# Substitutions in a minibinder against twitching motility protein PilT

The target was twitching motility protein PilT from Eubacteriales.

Target sequence: MIKLIAGPKGTGKTAKLVDDINAVAATDSNVVCLERGNRLDQLLKPTVRLVNMKEYPIEGFDQVLAFICGICSKDYDLTHIYVDAICKVANNYDPEGLGAFLLKLDAFLKDTPVTATILYSGEIDSLPEEARKFA

Starting binder sequence: SIAAIDAAFDIAFSLVLFLIAFLQERKEERERERRGPSDADKAIDAFTQSQIDALTEILSILYKERLRLERERRRQ

Computed backbone of the complex, before any changes:
């Protein structure tokens, strides 16, 4: 299952994401969070595995998707993936590419124990219509 | 053995991830070298993208098979 959090910067989305991550981390969960940078480093509970995408030669939506697939495959007990600022993580701001990424990730996670929450700093109506359903 | 099966999955995943990254980098190199896409360029990009999509489906198959095997192990 995937969930999209969309909206322009300055609408409190990052704070809501952090609150959701920390609330889930307080349960019987296994949580990974992807960001590009160290913005979240001091905000998340220490049990959350925070991954800084700057440390990896990963660029573009398809490579980010493959990276997520690898995380899932290595950890049978994973329950939650969070991605803060997906376009910054992928270093790609094409809404068509983001839409395709969301559809592929949804298909990948179907019938699995993993829930993904994706934060997008943009308007929902900038996305292809088929991808808007995740919001 | 269980360890041998897990290693085979790790190797298969690593190879598919490498191939996806390789194809995406080749696609991006072509995009940087051209001044605008012709119809032929669009066809090549679409074919490269279809290869990446097929490899992504292979990742999905590998992951779900790995989950199925782990569920079977836990039932015993």
């Amino acid at each position: 299952m995937i969930k999209l959090i969309a909206g322009p910067k300055g609408t409190g989305k990052t704070a809501k994401l952090v609150d959701d991550i920390n609330a889930v981390a307080a349960t019987d969960s296994n949580v990974v969070c992807l960001e590009r940078g160290n913005r979240l480093d001091q905000l998340l509970k220490p049990t959350v595995r925070l991954v800084n995408m700057k440390e990896y030669p990963i660029e573009g939506f398809d490579q980010v998707l493959a990276f997520i697939c690898g995380i899932c495959s290595k950890d049978y007990d994973l329950t939650h993936i969070y991605v803060d600022a997906i376009c910054k993580v992928a270093n790609n701001y094409d809404p068509e590419g983001l839409g395709a990424f969301l559809l592929k990730l949804d298909a990948f996670l179907k019938d699995t124990p993993v829930t993904a929450t994706i934060l997008y700093s943009g308007e929902i109506d900038s996305l292809p219509e088929e991808a808007r359903k995740f919001a | 053995s269980i360890a041998a099966i897990d290693a085979a999955f790790d190797i298969a995943f690593s190879l598919v991830l490498f191939l996806i990254a390789f194809l995406q980098e080749r696609k991006e190199e072509r995009e940087r070298e051209r001044r605008g896409p012709s119809d032929a360029d669009k066809a090549i990009d679409a074919f490269t993208q279809s290869q990446i999509d097929a490899l992504t489906e292979i990742l999905s198959i590998l992951y779900k098979e790995r989950l199925r095997l782990e569920r079977e192990r836990r039932r015993q």

All structures described here, and all gains, losses and neutral effects, were computed rather than measured.

## The second helix near the target's loops, and binder position 20

The first candidate, R74H, had a looser predicted grip on the target than the starting design, which served as the template. Arg74, on the binder's second helix, had formed a salt bridge with target Asp77, whereas histidine only grazed target Tyr76. Binder Asp6 and Arg66 also lost their hydrogen bonds to that tyrosine. The shorter, mostly neutral histidine was presumably a poor partner for the aspartate.

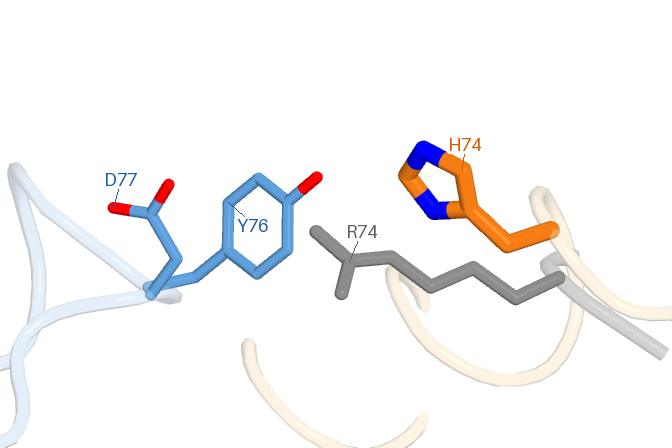
R74H beside target Tyr76 and Asp77, with the old side chain in gray, the new one in orange and target residues in blue. Throughout, dashed lines are the polar contacts of just the one model drawn; the text goes by what most predictions agree on, which may be fewer bonds.

The K64E variant was predicted to bind far less strongly. Lys64, also on the binder's second helix, had hydrogen-bonded to the backbone of target Ala107 and Lys110. With glutamate, the binder could not be placed reliably. Backbone carbonyl oxygens welcome a positively charged donor, so an acid would probably be repelled there.

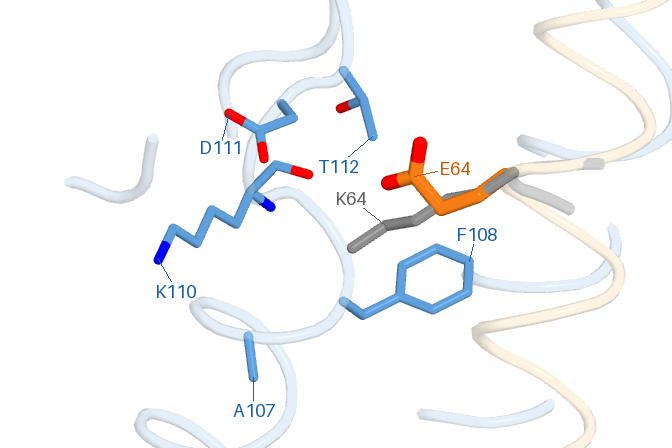
K64E laid onto the template's pose, with target Ala107, Phe108 and Lys110.

I20Y, on the first helix, was modelled as a likely setback. Binder Ile20 had only brushed target Asp62 and Ala66, while tyrosine packed against Asp62. Other contacts were reshuffled, with binder Leu17 leaving target Ala66 and binder Ile52 leaving target Asp62. The bulky, rigid ring may have made its contact at its neighbours' expense.

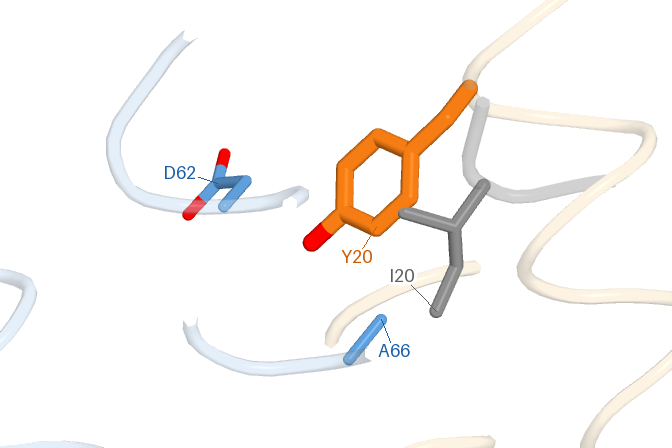
I20Y with target Asp62 and Ala66.

With R66I, the computed grip was looser than before. Arg66, on the binder's second helix, had hydrogen-bonded to target Ser73 and Tyr76 and rested against the tyrosine. Isoleucine kept only the packing. Losing the hydrogen bonds apparently outweighed any relief from removing a positive charge near target Lys74.

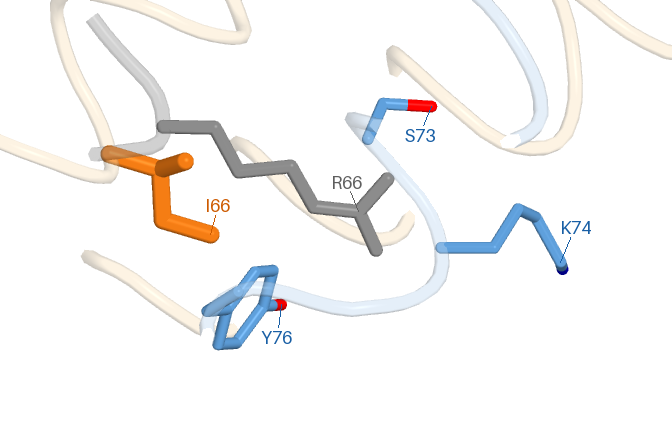
R66I with target Ser73, Lys74 and Tyr76.

The R74A variant was expected to bind less strongly than the template. Alanine made no lasting contact in place of the salt bridge to target Asp77, and binder Asp6 again lost its hydrogen bond to target Tyr76. Together with the histidine result, this suggested that the position needed arginine's reach and charge.

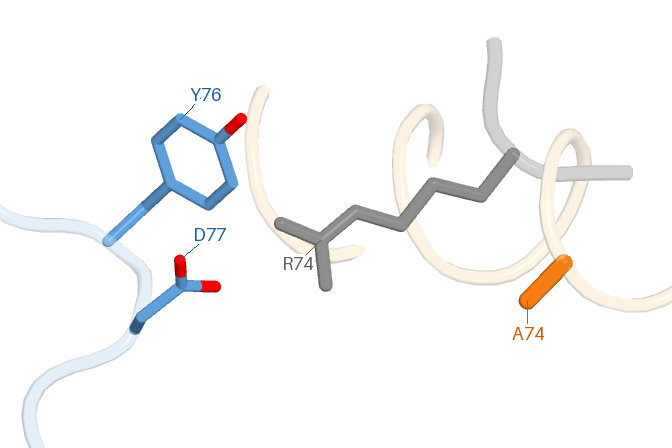
R74A with target Tyr76 and Asp77.

K64Y was predicted to be a large setback. In place of the lysine's hydrogen bonds to the backbone of target Ala107 and Lys110, no dependable binding arrangement emerged. Because tyrosine is uncharged, repulsion alone seemed insufficient to explain this position's sensitivity, and the loss of lysine was the more plausible common cause.

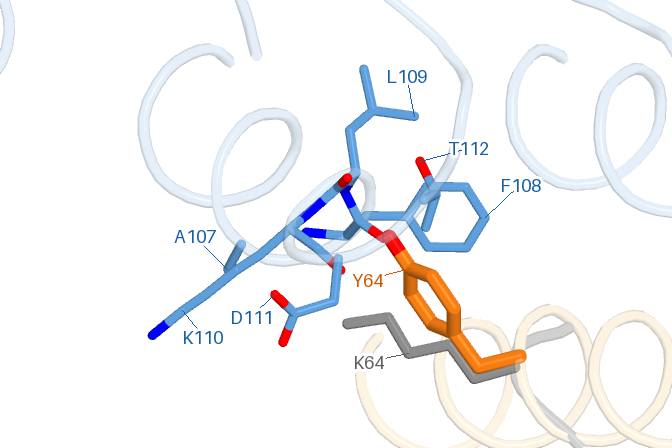
K64Y laid onto the template's pose, with target Ala107 through Thr112.

The R73Y variant's modelled hold on the target was weaker. Arg73, near the end of the binder's second helix, had only skimmed target Tyr76, and its replacement found no steady partner. Binder Asp6 and Arg66 both lost hydrogen bonds to target Tyr76, although binder Leu67 gained packing there, so the cost may have been indirect.

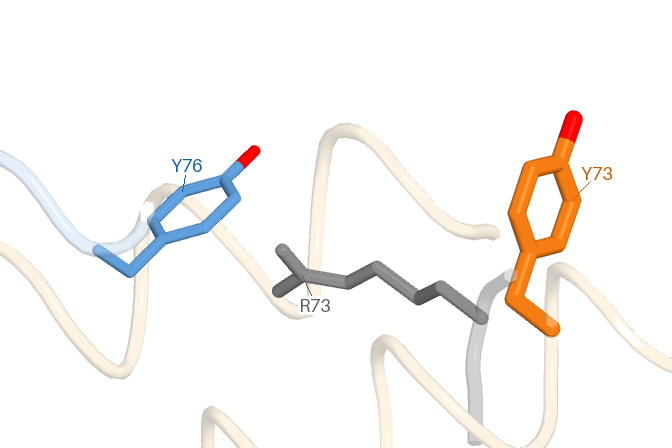
R73Y with target Tyr76.

The S60I variant was computed to bind much less strongly. Ser60, on the binder's second helix, had packed against target Phe108. Isoleucine reached target Ala107 as well, but binder Thr56 parted from target Leu65. A branched side chain in this close-fitting spot may have propped the helix away from the surface.

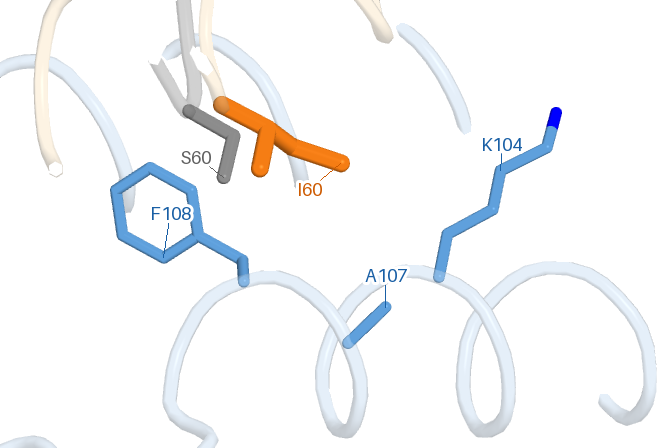
S60I with target Lys104, Ala107 and Phe108.

## The target helix from Asp62 to Lys74 and its surroundings

K27R was likely an improvement according to the prediction, and this candidate became the template. Lys27, on the binder's first helix, had made no steady contact, while arginine lightly touched target Asp62. Binder Gln24 also gained a hydrogen bond to target Gln63. Arginine's longer reach may have suited this acidic region, though its own contact was too slight to explain the gain fully.

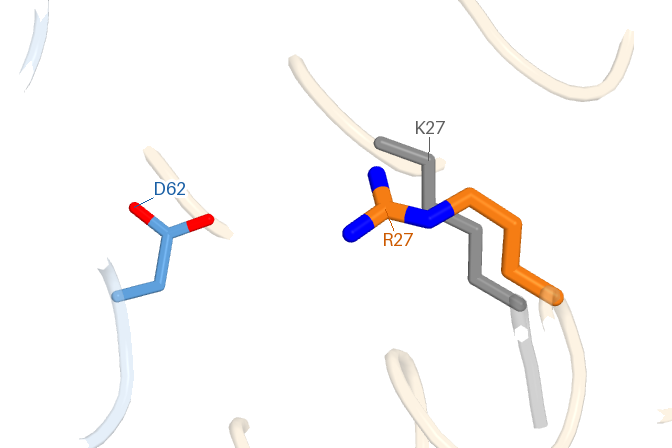
K27R with target Asp62.

The K64P variant's predicted grip was far looser. In the new template, binder Lys64 had hydrogen-bonded to the backbone of target Ala107, Phe108 and Lys110 and lain against target Thr112. The proline variant gave no trustworthy model of the complex. Proline cannot donate such bonds and may also have distorted the helix.

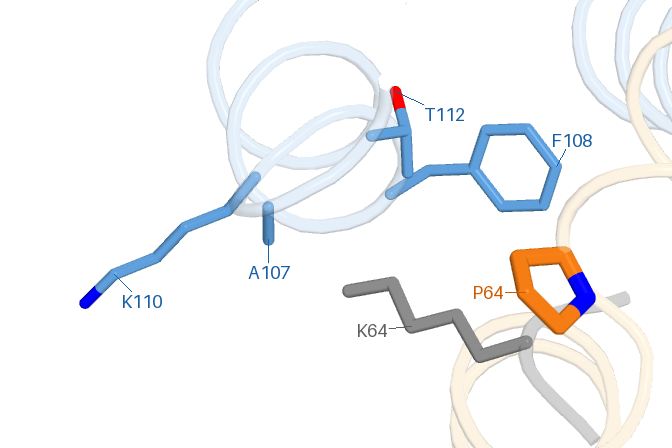
K64P laid onto the template's pose, with target Ala107, Phe108, Lys110 and Thr112.

The R66S variant was modelled as binding less strongly. Serine stayed against target Tyr76 but made none of the arginine's hydrogen bonds to that residue or to target Ser73. Since a hydrophobic replacement and a small polar one had both fallen short, the position appeared to favor a long hydrogen-bond donor.

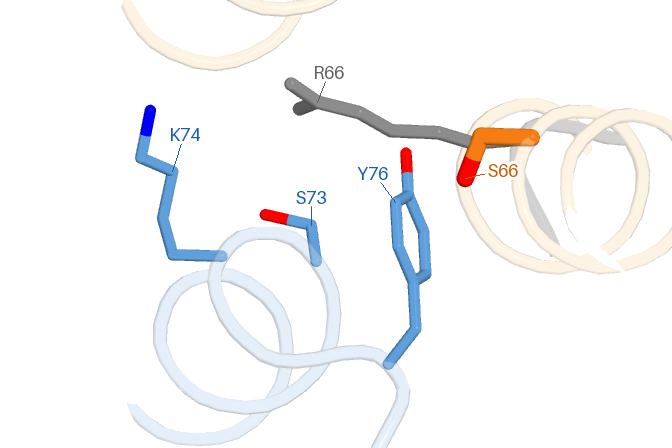
R66S with target Ser73, Lys74 and Tyr76.

F13L was a predicted setback. Phe13, on the binder's first helix, had covered target Cys69 and Ser73, whereas leucine sat against Ser73 and Lys74. Contacts changed along the helix: binder Ser14 gained a hydrogen bond to target Lys74, and binder Gln24 traded its bonds with target Glu59 and Gln63 for the backbone of Asp62. The broad aromatic ring may have seated this helix better.

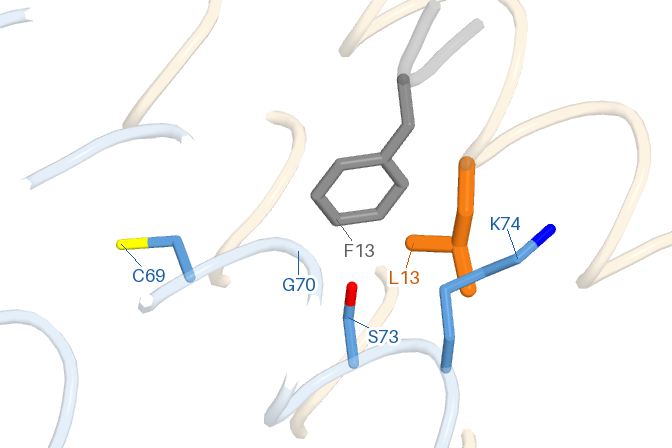
F13L with target Cys69, Gly70, Ser73 and Lys74.

With S50A, the computed grip was no tighter or looser than before, and the substitution was not kept. Neither serine nor alanine at this second-helix position made steady contact with the target, so removing the hydroxyl probably changed little at the interface.

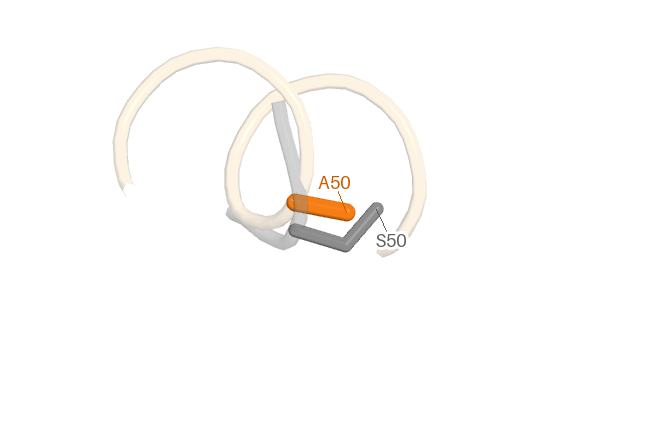
S50A, with no target residue close enough to be drawn.

The I20K variant was expected to bind far less strongly. Binder Ile20 had lain just within reach of target Asp62, Gln63 and Ala66, and with lysine the binder's placement became uncertain. Despite the nearby aspartate, a charge seemed unwelcome, perhaps because it would be partly buried between the proteins.

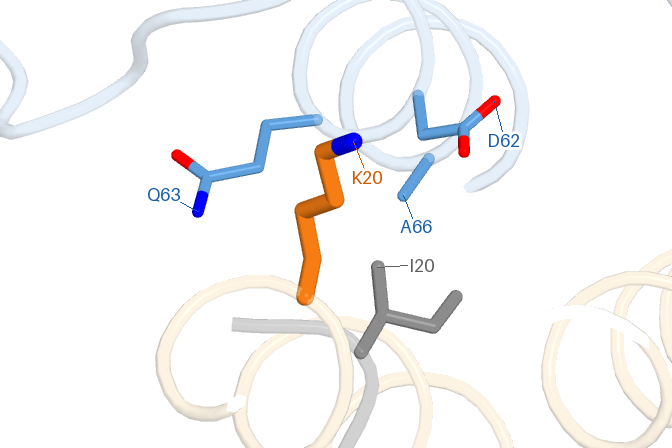
I20K laid onto the template's pose, with target Asp62, Gln63 and Ala66.

L59A was computed to be a likely step backward. Leu59, on the binder's second helix, had packed against target Ala66 and Cys69, while alanine merely grazed target Phe108. The smaller side chain probably left that hydrophobic patch underfilled. Binder Gln24 also lost hydrogen bonds, and a new salt bridge between binder Arg27 and target Asp62 did not compensate.

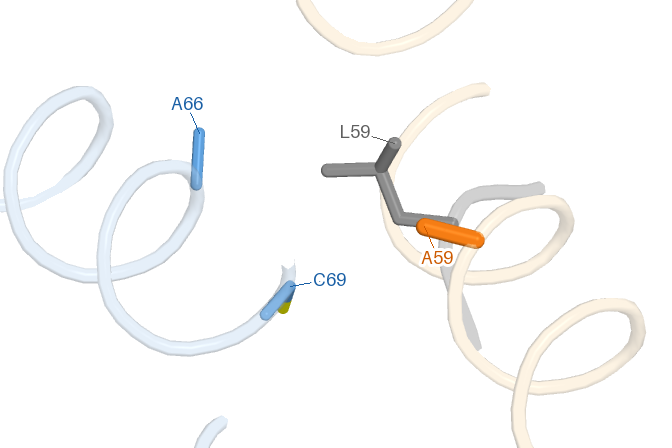
L59A with target Ala66 and Cys69.

## From the Pro57 loop across the target's helices

The I20M variant's predicted grip was tighter, and it became the template, with K27R retained. Where isoleucine had made only glancing contacts, methionine packed against target Pro57, Ile58 and Gln63, and the binder shifted on the target. Binder Phe13 left target Ser73 and gained Phe67 and Lys74, while binder Phe9 settled on target Ser73. Being both flexible and nonpolar, methionine may have fitted a surface that rigid tyrosine and charged lysine could not.

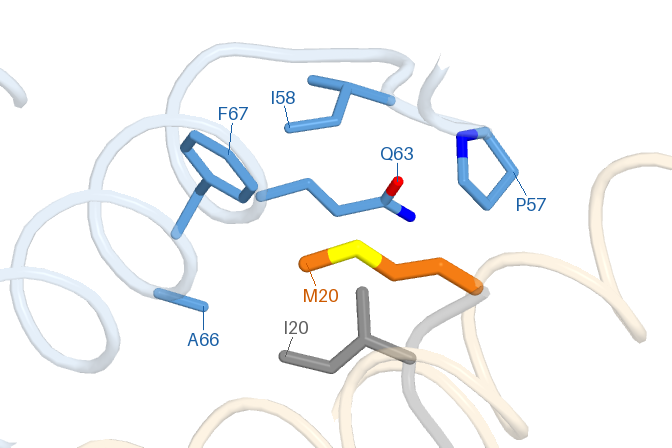
I20M with the previous binder laid onto the new pose, showing target Pro57, Ile58, Gln63, Ala66 and Phe67.

The K64N variant was predicted to bind much less strongly. Binder Lys64 had still hydrogen-bonded to the backbone of target Ala107 and Phe108 after the shift, but asparagine only brushed target Phe108 and Thr112. Asparagine can donate hydrogen bonds, so what it lacked was probably lysine's length, its charge or both.

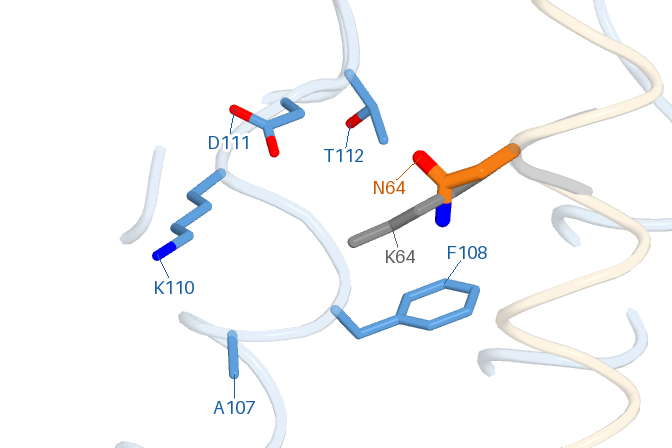
K64N with target Ala107, Phe108, Lys110 and Thr112.

F9V was modelled as an improvement and was added to the template. Phe9, on the binder's first helix, had rested on target Ser73, and valine packed against both Ser73 and Lys74. Binder Phe13 gained contact with target Ile71, and binder Lys64 recovered its hydrogen bond to the backbone of target Lys110. The smaller side chain may have let the binder settle more closely.

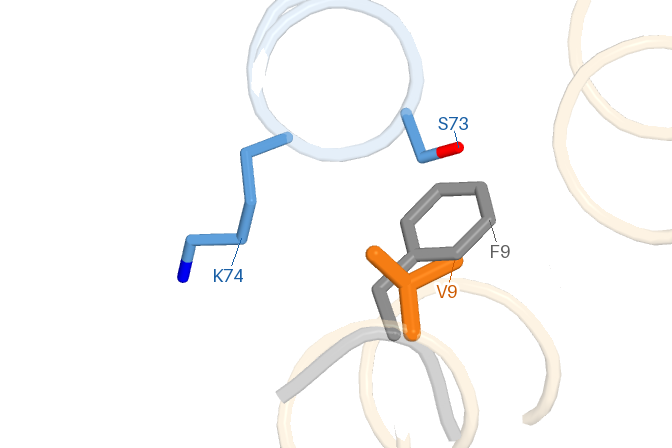
F9V with target Ser73 and Lys74.

The T56V variant's computed grip was about the same as the template's, so threonine stayed. At this second-helix position, both side chains packed against target Ala66 and Cys69. The two are similar in size and branching, which suggested that shape mattered more here than the hydroxyl.

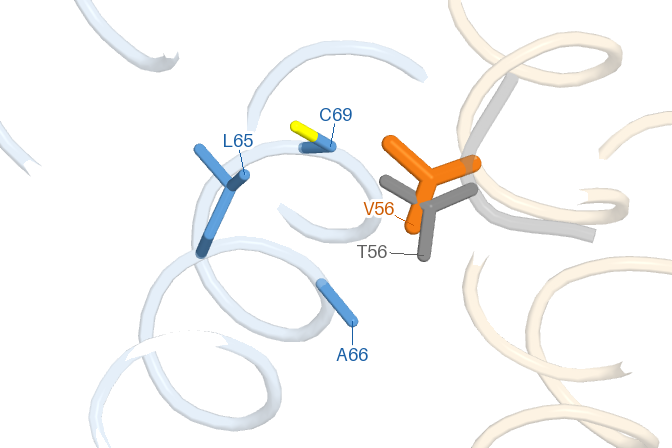
T56V with target Leu65, Ala66 and Cys69.

## The whole interface

The best design carried F9V, I20M and K27R. It was predicted to bind far more strongly than the starting design, and its interface was modelled with confidence.

Final binder sequence: SIAAIDAAVDIAFSLVLFLMAFLQERREERERERRGPSDADKAIDAFTQSQIDALTEILSILYKERLRLERERRRQ

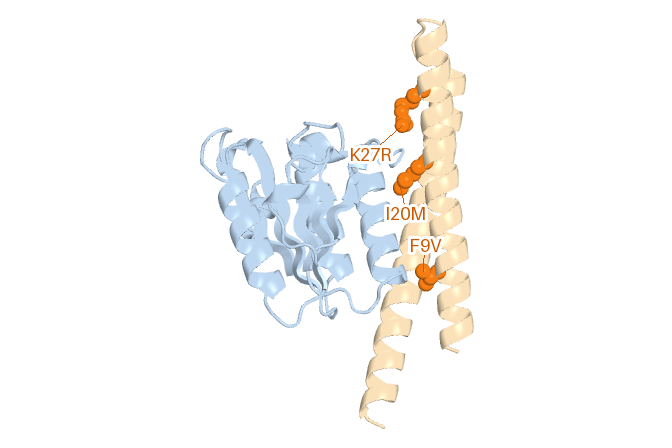
The final complex, with the target in pale blue, the binder in pale orange and the side chains that differ from the start as orange spheres.

On the binder's second helix, the predictions favored long, positively charged side chains directed at the target's loops. Lys64, bonded to the backbone of target Ala107, Phe108 and Lys110, tolerated none of the replacements tried. Arginine was preferred at position 74, opposite target Asp77, and at positions 66 and 73, near target Tyr76. Closer to the target's helices, the predictions favored leucine over alanine at binder position 59, a small residue at 60, and either threonine or valine at 56. Binder Tyr63 packed broadly against the target but was never varied.

On the first helix, the predictions favored nonpolar side chains matched to the space available: a compact valine at position 9, an aromatic ring at 13 and a flexible methionine at 20. Arginine was preferred to lysine at 27, near the target's acidic residues. The changes most clearly to be avoided were replacing binder Lys64, putting a bulky branched residue at position 60 and placing lysine at position 20.